The target is an AA1-like domain-containing protein from Didymella.

Target sequence: MRFHLSTVILALLSLAACAPSADVTNTDVSRTVDIRAGEPAAAAQAPRAAPSSFLVQSFEVWMPFPLYKGSMKSRAIFEVSMFPSVADWSATCWTTTSETLCDPNVWYNCTVSAENERVMFRFGQDLTSVDIKRRWTYGETTMTVTASEPAVWNEGMNPQRQNVTVSQWGKCYKRPNGWKLDWKTMVG

Starting minibinder: DQDAIDAFDVKKRLERVESLGGPKVEEAEQLYEQLMFAKGNDDREGFDRALRRLREVLAELDAEYARQ

The predicted pose of the binder on its target:
Amino acid sequence: MRFHLSTVILALLSLAACAPSADVTNTDVSRTVDIRAGEPAAAAQAPRAAPSSFLVQSFEVWMPFPLYKGSMKSRAIFEVSMFPSVADWSATCWTTTSETLCDPNVWYNCTVSAENERVMFRFGQDLTSVDIKRRWTYGETTMTVTASEPAVWNEGMNPQRQNVTVSQWGKCYKRPNGWKLDWKTMVG
Amino acid sequence: DQDAIDAFDVKKRLERVESLGGPKVEEAEQLYEQLMFAKGNDDREGFDRALRRLREVLAELDAEYARQ
């Protein structure tokens, strides 16, 4: 006869989960025409369409509830390309921070393969907007473009449209499909 | 930042194979969550361990995906 007092109630506090959610995105992604990176969008391109937008893909942001901000960091990760597509151009945008992630006064850097290029992102308060800025040199000209898009999060909506997952520790905001951010300003 | 490159690589691979479903996909999803949590908590050993195991599981899933 075996006695074992194994009445241990394991409160398995699982890691905060970023479960996939149904995403309703602006998916107006059409067949693309490749253009060499670095050319200005308004440059005289032959019959190919010049890029006029960023395309954000695999968007993921996780933020802890206020109770846990001192012990858990926020994170963001996503990929940026251009629309229409530009061959071999992309940026991987990534940050973890113990500060307020969604602070419109703070720009975070992305990783870009090209020298003399900077891609940066920031979020509006409470993730209500996403801004992306690209600065690059084309010939002797330094170009800067900025795109900004309001973000709408459908927590608790129709399950096919739910794009926020809530855990015991925080919220995960996802848009796995393409998200087009039209260029708003261009200075060069 | 090599951690960002590695994390995004496994994220894209996982997104590709998620349609297979099943316990290996569920394990990969949990490992990805562990990876990102370890990064957020500055847990170097946890990050490296989750990345290594996730790569192993994704190699199996990639092979399964290719057989379709």

All structures here, and all gains, losses and neutral effects, are computational estimates rather than measurements.

## Candidate 1: G40K

G40K was predicted to impair binding severely. G40, in the binder's second helix, had only grazed the target's K73 and T96, and with lysine there the complex could not be modelled reliably. A long, positive side chain beside K73 may have brought crowding or repulsion.

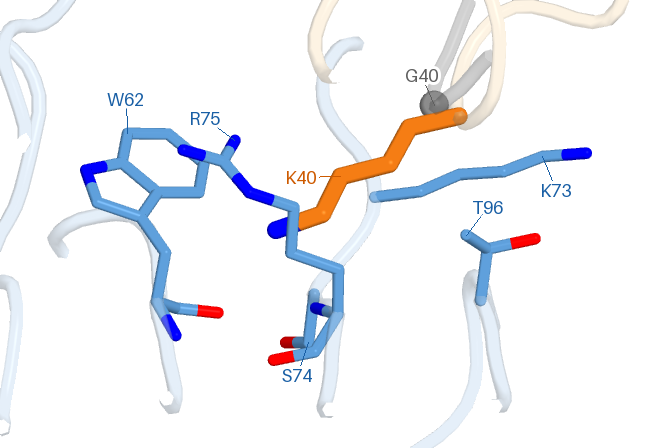
G40K laid onto the earlier pose near target K73, R75 and T96, with the old side chain gray, the new one orange and target residues blue. Dashes in these pictures mark polar contacts in a single prediction; the discussion ignores those that don't recur across predictions.

## Candidate 2: E29K

E29K gave a large predicted gain and became the reference. In the second helix, glutamate had scarcely reached the target's P20, whereas lysine rested against neighboring A19. Its longer hydrocarbon stem may suit this nonpolar stretch of loop.

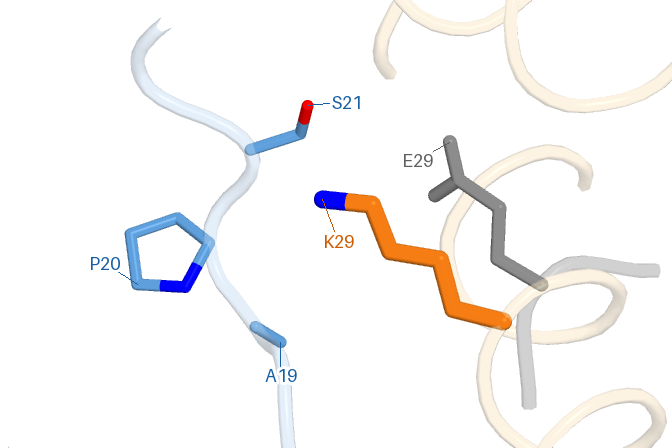
E29K beside target A19, P20 and S21.

## Candidate 3: K11Q + E33N

The calculation strongly disfavored K11Q + E33N. In the reference, K11 in the first helix formed a salt bridge with the target's E60 and lay against I77. Binder E33 paired with the target's R75, despite sitting near the like-charged E60. Neutral amides cannot form salt bridges, a plausible reason why no dependable pose emerged, though neither change was isolated.

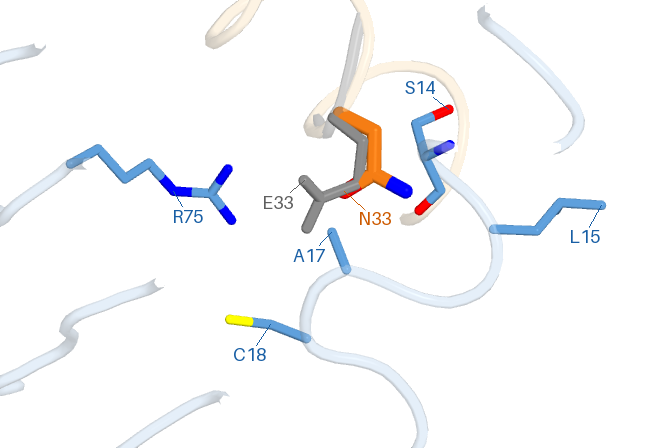
E33N laid onto the earlier pose, with target A17, C18 and R75.

## Candidate 4: K39R

K39R produced a much poorer predicted binder. Lysine and arginine both lay against the target's W94 from the second helix, so the contacts did not explain the loss.

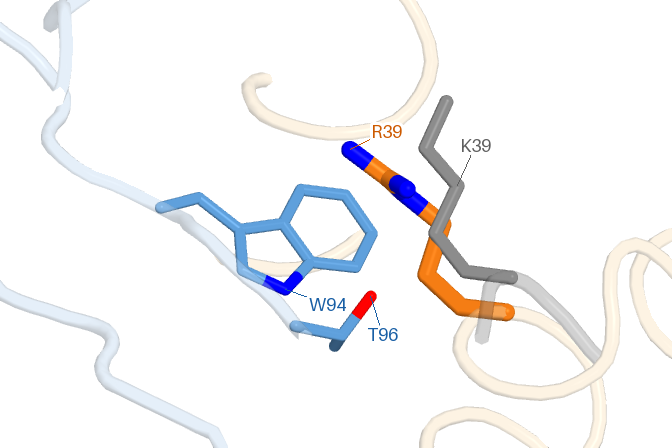
K39R with target W94 and T96.

## Candidate 5: D3M

With D3M came a large predicted loss. D3, near the start of the first helix, had touched the target's W94. Methionine often sits well against an aromatic ring, but this variant's placement was too uncertain to show what happened.

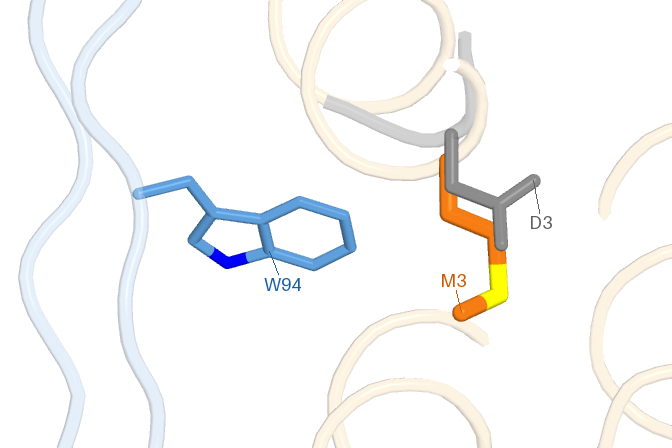
D3M laid onto the earlier pose beside target W94.

## Candidate 6: F8M + K39R

F8M + K39R was predicted to improve binding, and both changes joined E29K in the reference. Methionine occupied the same target patch as phenylalanine had: S58, I77, F78, E79 and T92. R39 stayed on W94. Binder K12 and E15 gained packing against the target's E79 and S58, respectively, while binder E18 lost it with S21.

Since K39R alone had fared badly, M8 made the difference in the presence of arginine, perhaps because a flexible side chain fitted the patch better than a rigid ring. F8M was never tried alone.

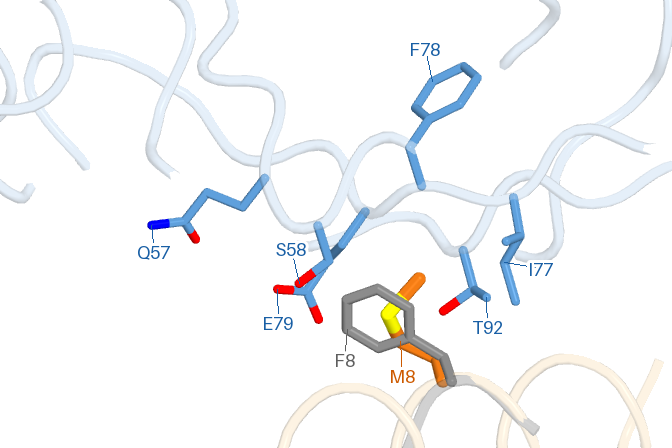
F8M among target S58, I77, F78, E79 and T92.

## Candidate 7: E33N + G40E

E33N + G40E was heavily disfavored by the calculation. E33 had lain against the target's A17 and C18 and paired with R75, but asparagine made no lasting contact. Binder E40 kept glycine's backbone hydrogen bond to the target's K73, touched T96 and formed its own salt bridge to R75. That bridge may have been a poor substitute for E33's contacts, although either change could have contributed.

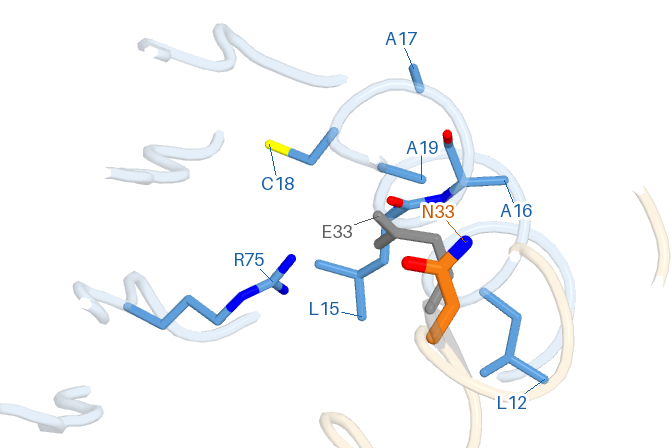
E33N near target A17, C18, A19 and R75.

## Candidate 8: M36S

Predicted binding fell sharply with M36S. From the second helix, methionine had spanned the target's R75 and W94, while serine reached only R75. Binder Y32 also lost its packing and hydrogen bond with the target's E60, suggesting that the bulk of M36 helped seat its neighbor.

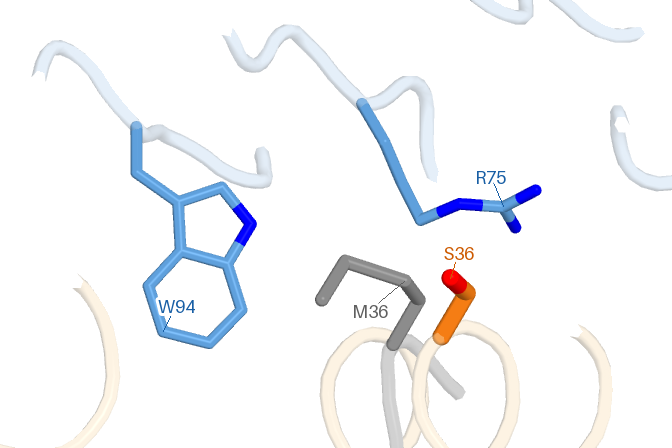
M36S with target R75 and W94.

## Candidate 9: Y32H

Y32H was a far poorer predicted binder. Tyrosine had leaned on the target's E60 and hydrogen-bonded to it. Histidine, probably too short for that role, held no consistent contact. New packing of binder E33 on target S14, and binder M36 on target I77, did not compensate.

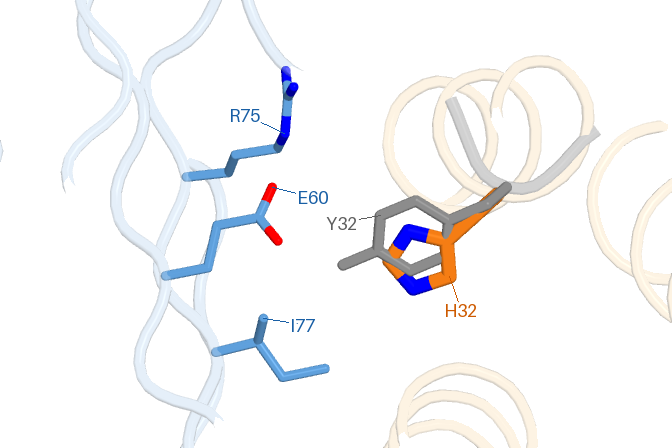
Y32H near target E60, R75 and I77.

## Candidate 10: D1I + Y32L

D1I + Y32L led to a large predicted loss. At the binder's N-terminus, isoleucine touched the target's T111 as aspartate had. Leucine, with no hydroxyl, lost Y32's hold on the target's E60. The pose shifted, and binder K11 traded packing on S58 for packing on E60 and a hydrogen bond to the S58 backbone. Given Y32H, losing tyrosine was the likelier cause, but the changes were not separated.

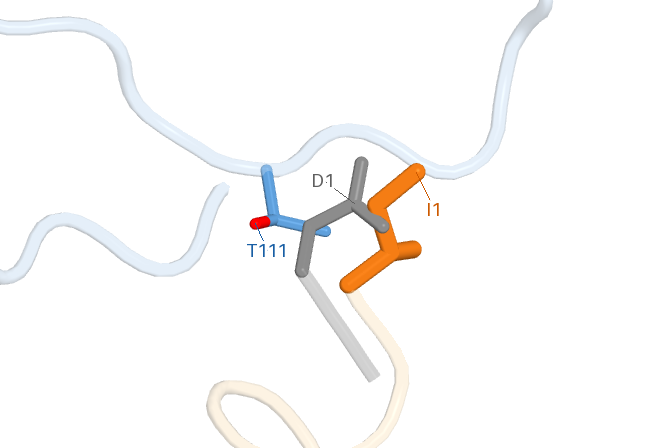
D1I beside target T111.

## Candidate 11: D42Y

The calculation weighed heavily against D42Y. This binder loop residue only brushed the target's K73 in the reference, though the two had formed a salt bridge in the starting design. Tyrosine left the pose unresolved. Lost charge or added bulk might have mattered, but so faint a contact explained little.

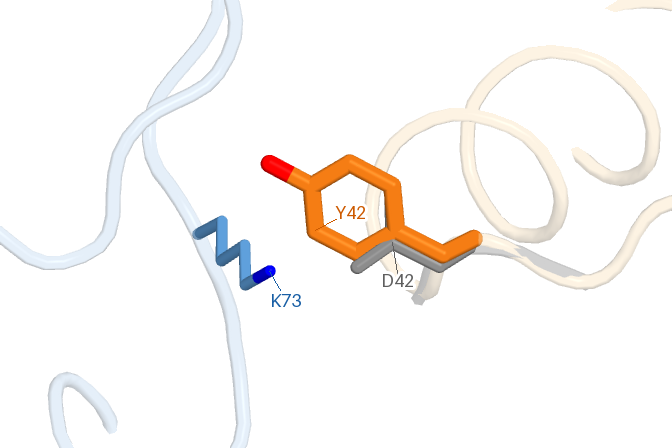
D42Y laid onto the earlier pose beside target K73.

## Candidate 12: R39Q

R39Q was predicted to impair binding. Glutamine remained on the target's W94 and added a hydrogen bond to T96. Binder L14 and E15 also reached the target's P20, and binder E18 bonded to the S21 backbone. These additions did not account for the loss. A positive group may be preferable beside the tryptophan ring, though charge cannot explain the earlier gap between lysine and arginine.

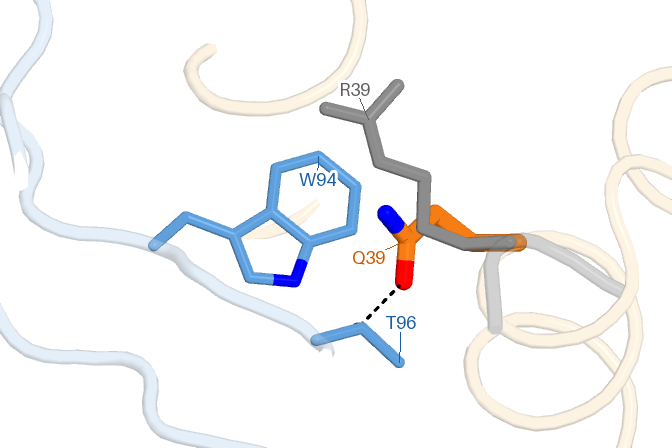
R39Q with target W94 and T96.

## Candidate 13: F37D

F37D yielded a better predicted binder and was carried into the reference. Phenylalanine, in the second helix, had made no persistent target contact, and aspartate just grazed the target's I9. Elsewhere, binder A4 settled against target T92. The benefit may have been indirect, as the local contacts offered no clear reason.

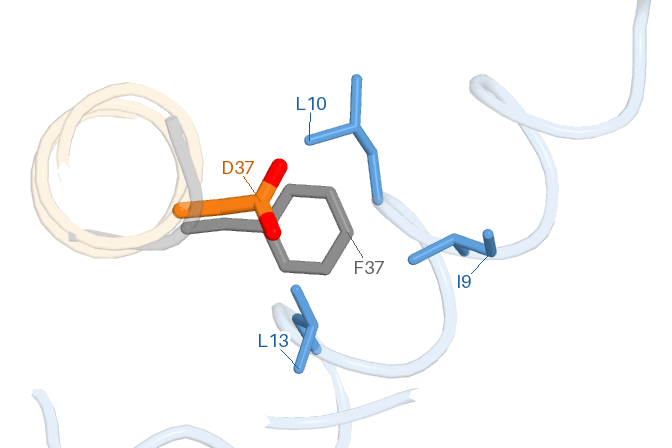
F37D near target I9, L10 and L13.

## Candidate 14: E33Y

E33Y brought a predicted loss. Tyrosine kept glutamate's hydrogen bonds to the target backbone at C18 and A19, packed along L15, C18, A19 and P20, and hydrogen-bonded to K174. Binder K29 also reached P20. However, the A17 contact and the salt bridge to R75 disappeared. That charge pair seemed to be worth more than broader packing and relief from the nearby negative charge of E60.

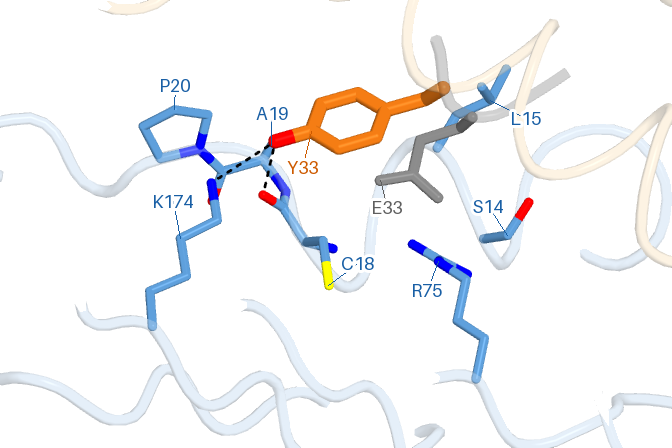
E33Y with target L15, C18, A19, P20, R75 and K174.

## Candidate 15: K29Y

K29Y left predicted binding essentially unchanged, and lysine was kept. Tyrosine rested on the target's P20 instead of A19. Binder K11 and E15 lost packing on target S58, and binder E33 lost its bond to the A19 backbone. Nonpolar contact with this loop, rather than positive charge, may be what position 29 needed.

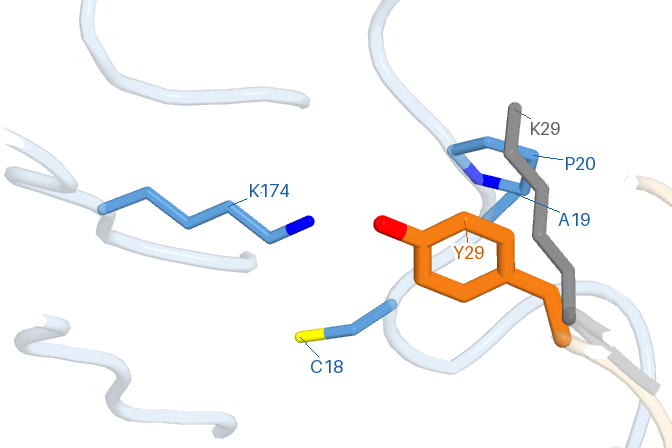
K29Y beside target A19 and P20.

## Candidate 16: F47Y

The calculation was indifferent to F47Y, so phenylalanine stayed. Both rings reached the target's W94 from the binder's third helix, and the added hydroxyl found no hydrogen-bond partner on the target.

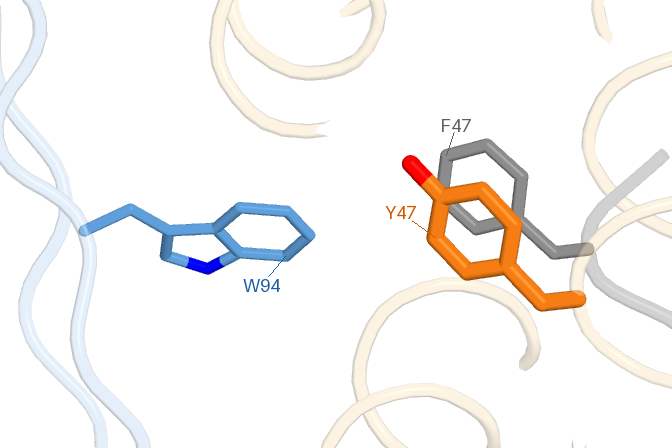
F47Y beside target W94.

## What the predictions favor

The best design was candidate 13, carrying F8M + E29K + F37D + K39R. It was a far better predicted binder than the starting design, with a confidently modelled interface.

Final sequence: DQDAIDAMDVKKRLERVESLGGPKVEEAKQLYEQLMDARGNDDREGFDRALRRLREVLAELDAEYARQ

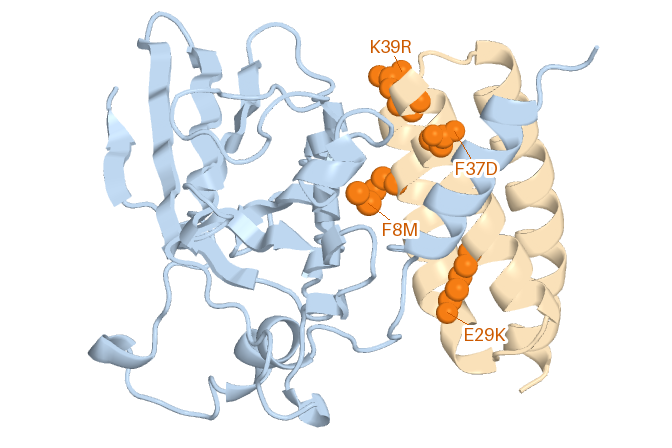
The final complex, with the target pale blue, the binder pale orange and side chains that differ from the start as orange spheres.

The predictions favor nonpolar cover for the target's strands. Binder M8 lay across the patch around I77 and F78, while A4, A7, M36, R39 and F47 gathered around W94. Position 36 appears to need a long hydrophobic side chain, and either aromatic residue tried suited 47. Arginine at 39 beat glutamine, but belonged to a predicted gain only alongside M8.

Around that core, the calculations favor specific polar partners: tyrosine at binder position 32 for the target's E60, and glutamate at 33 for R75 and the C18–A19 backbone. Binder K11 also paired with E60, though it was never changed alone. Lysine or tyrosine at 29 suited the target's A19–P20 loop, and aspartate was preferred to phenylalanine at 37 for unclear reasons.

The predictions argue against shrinking M36, replacing Y32 or E33, putting methionine at binder position 3, or placing bulky residues at 40 and 42 near the target's K73. Extra contacts elsewhere did not make up for losing the pairings with E60 and R75.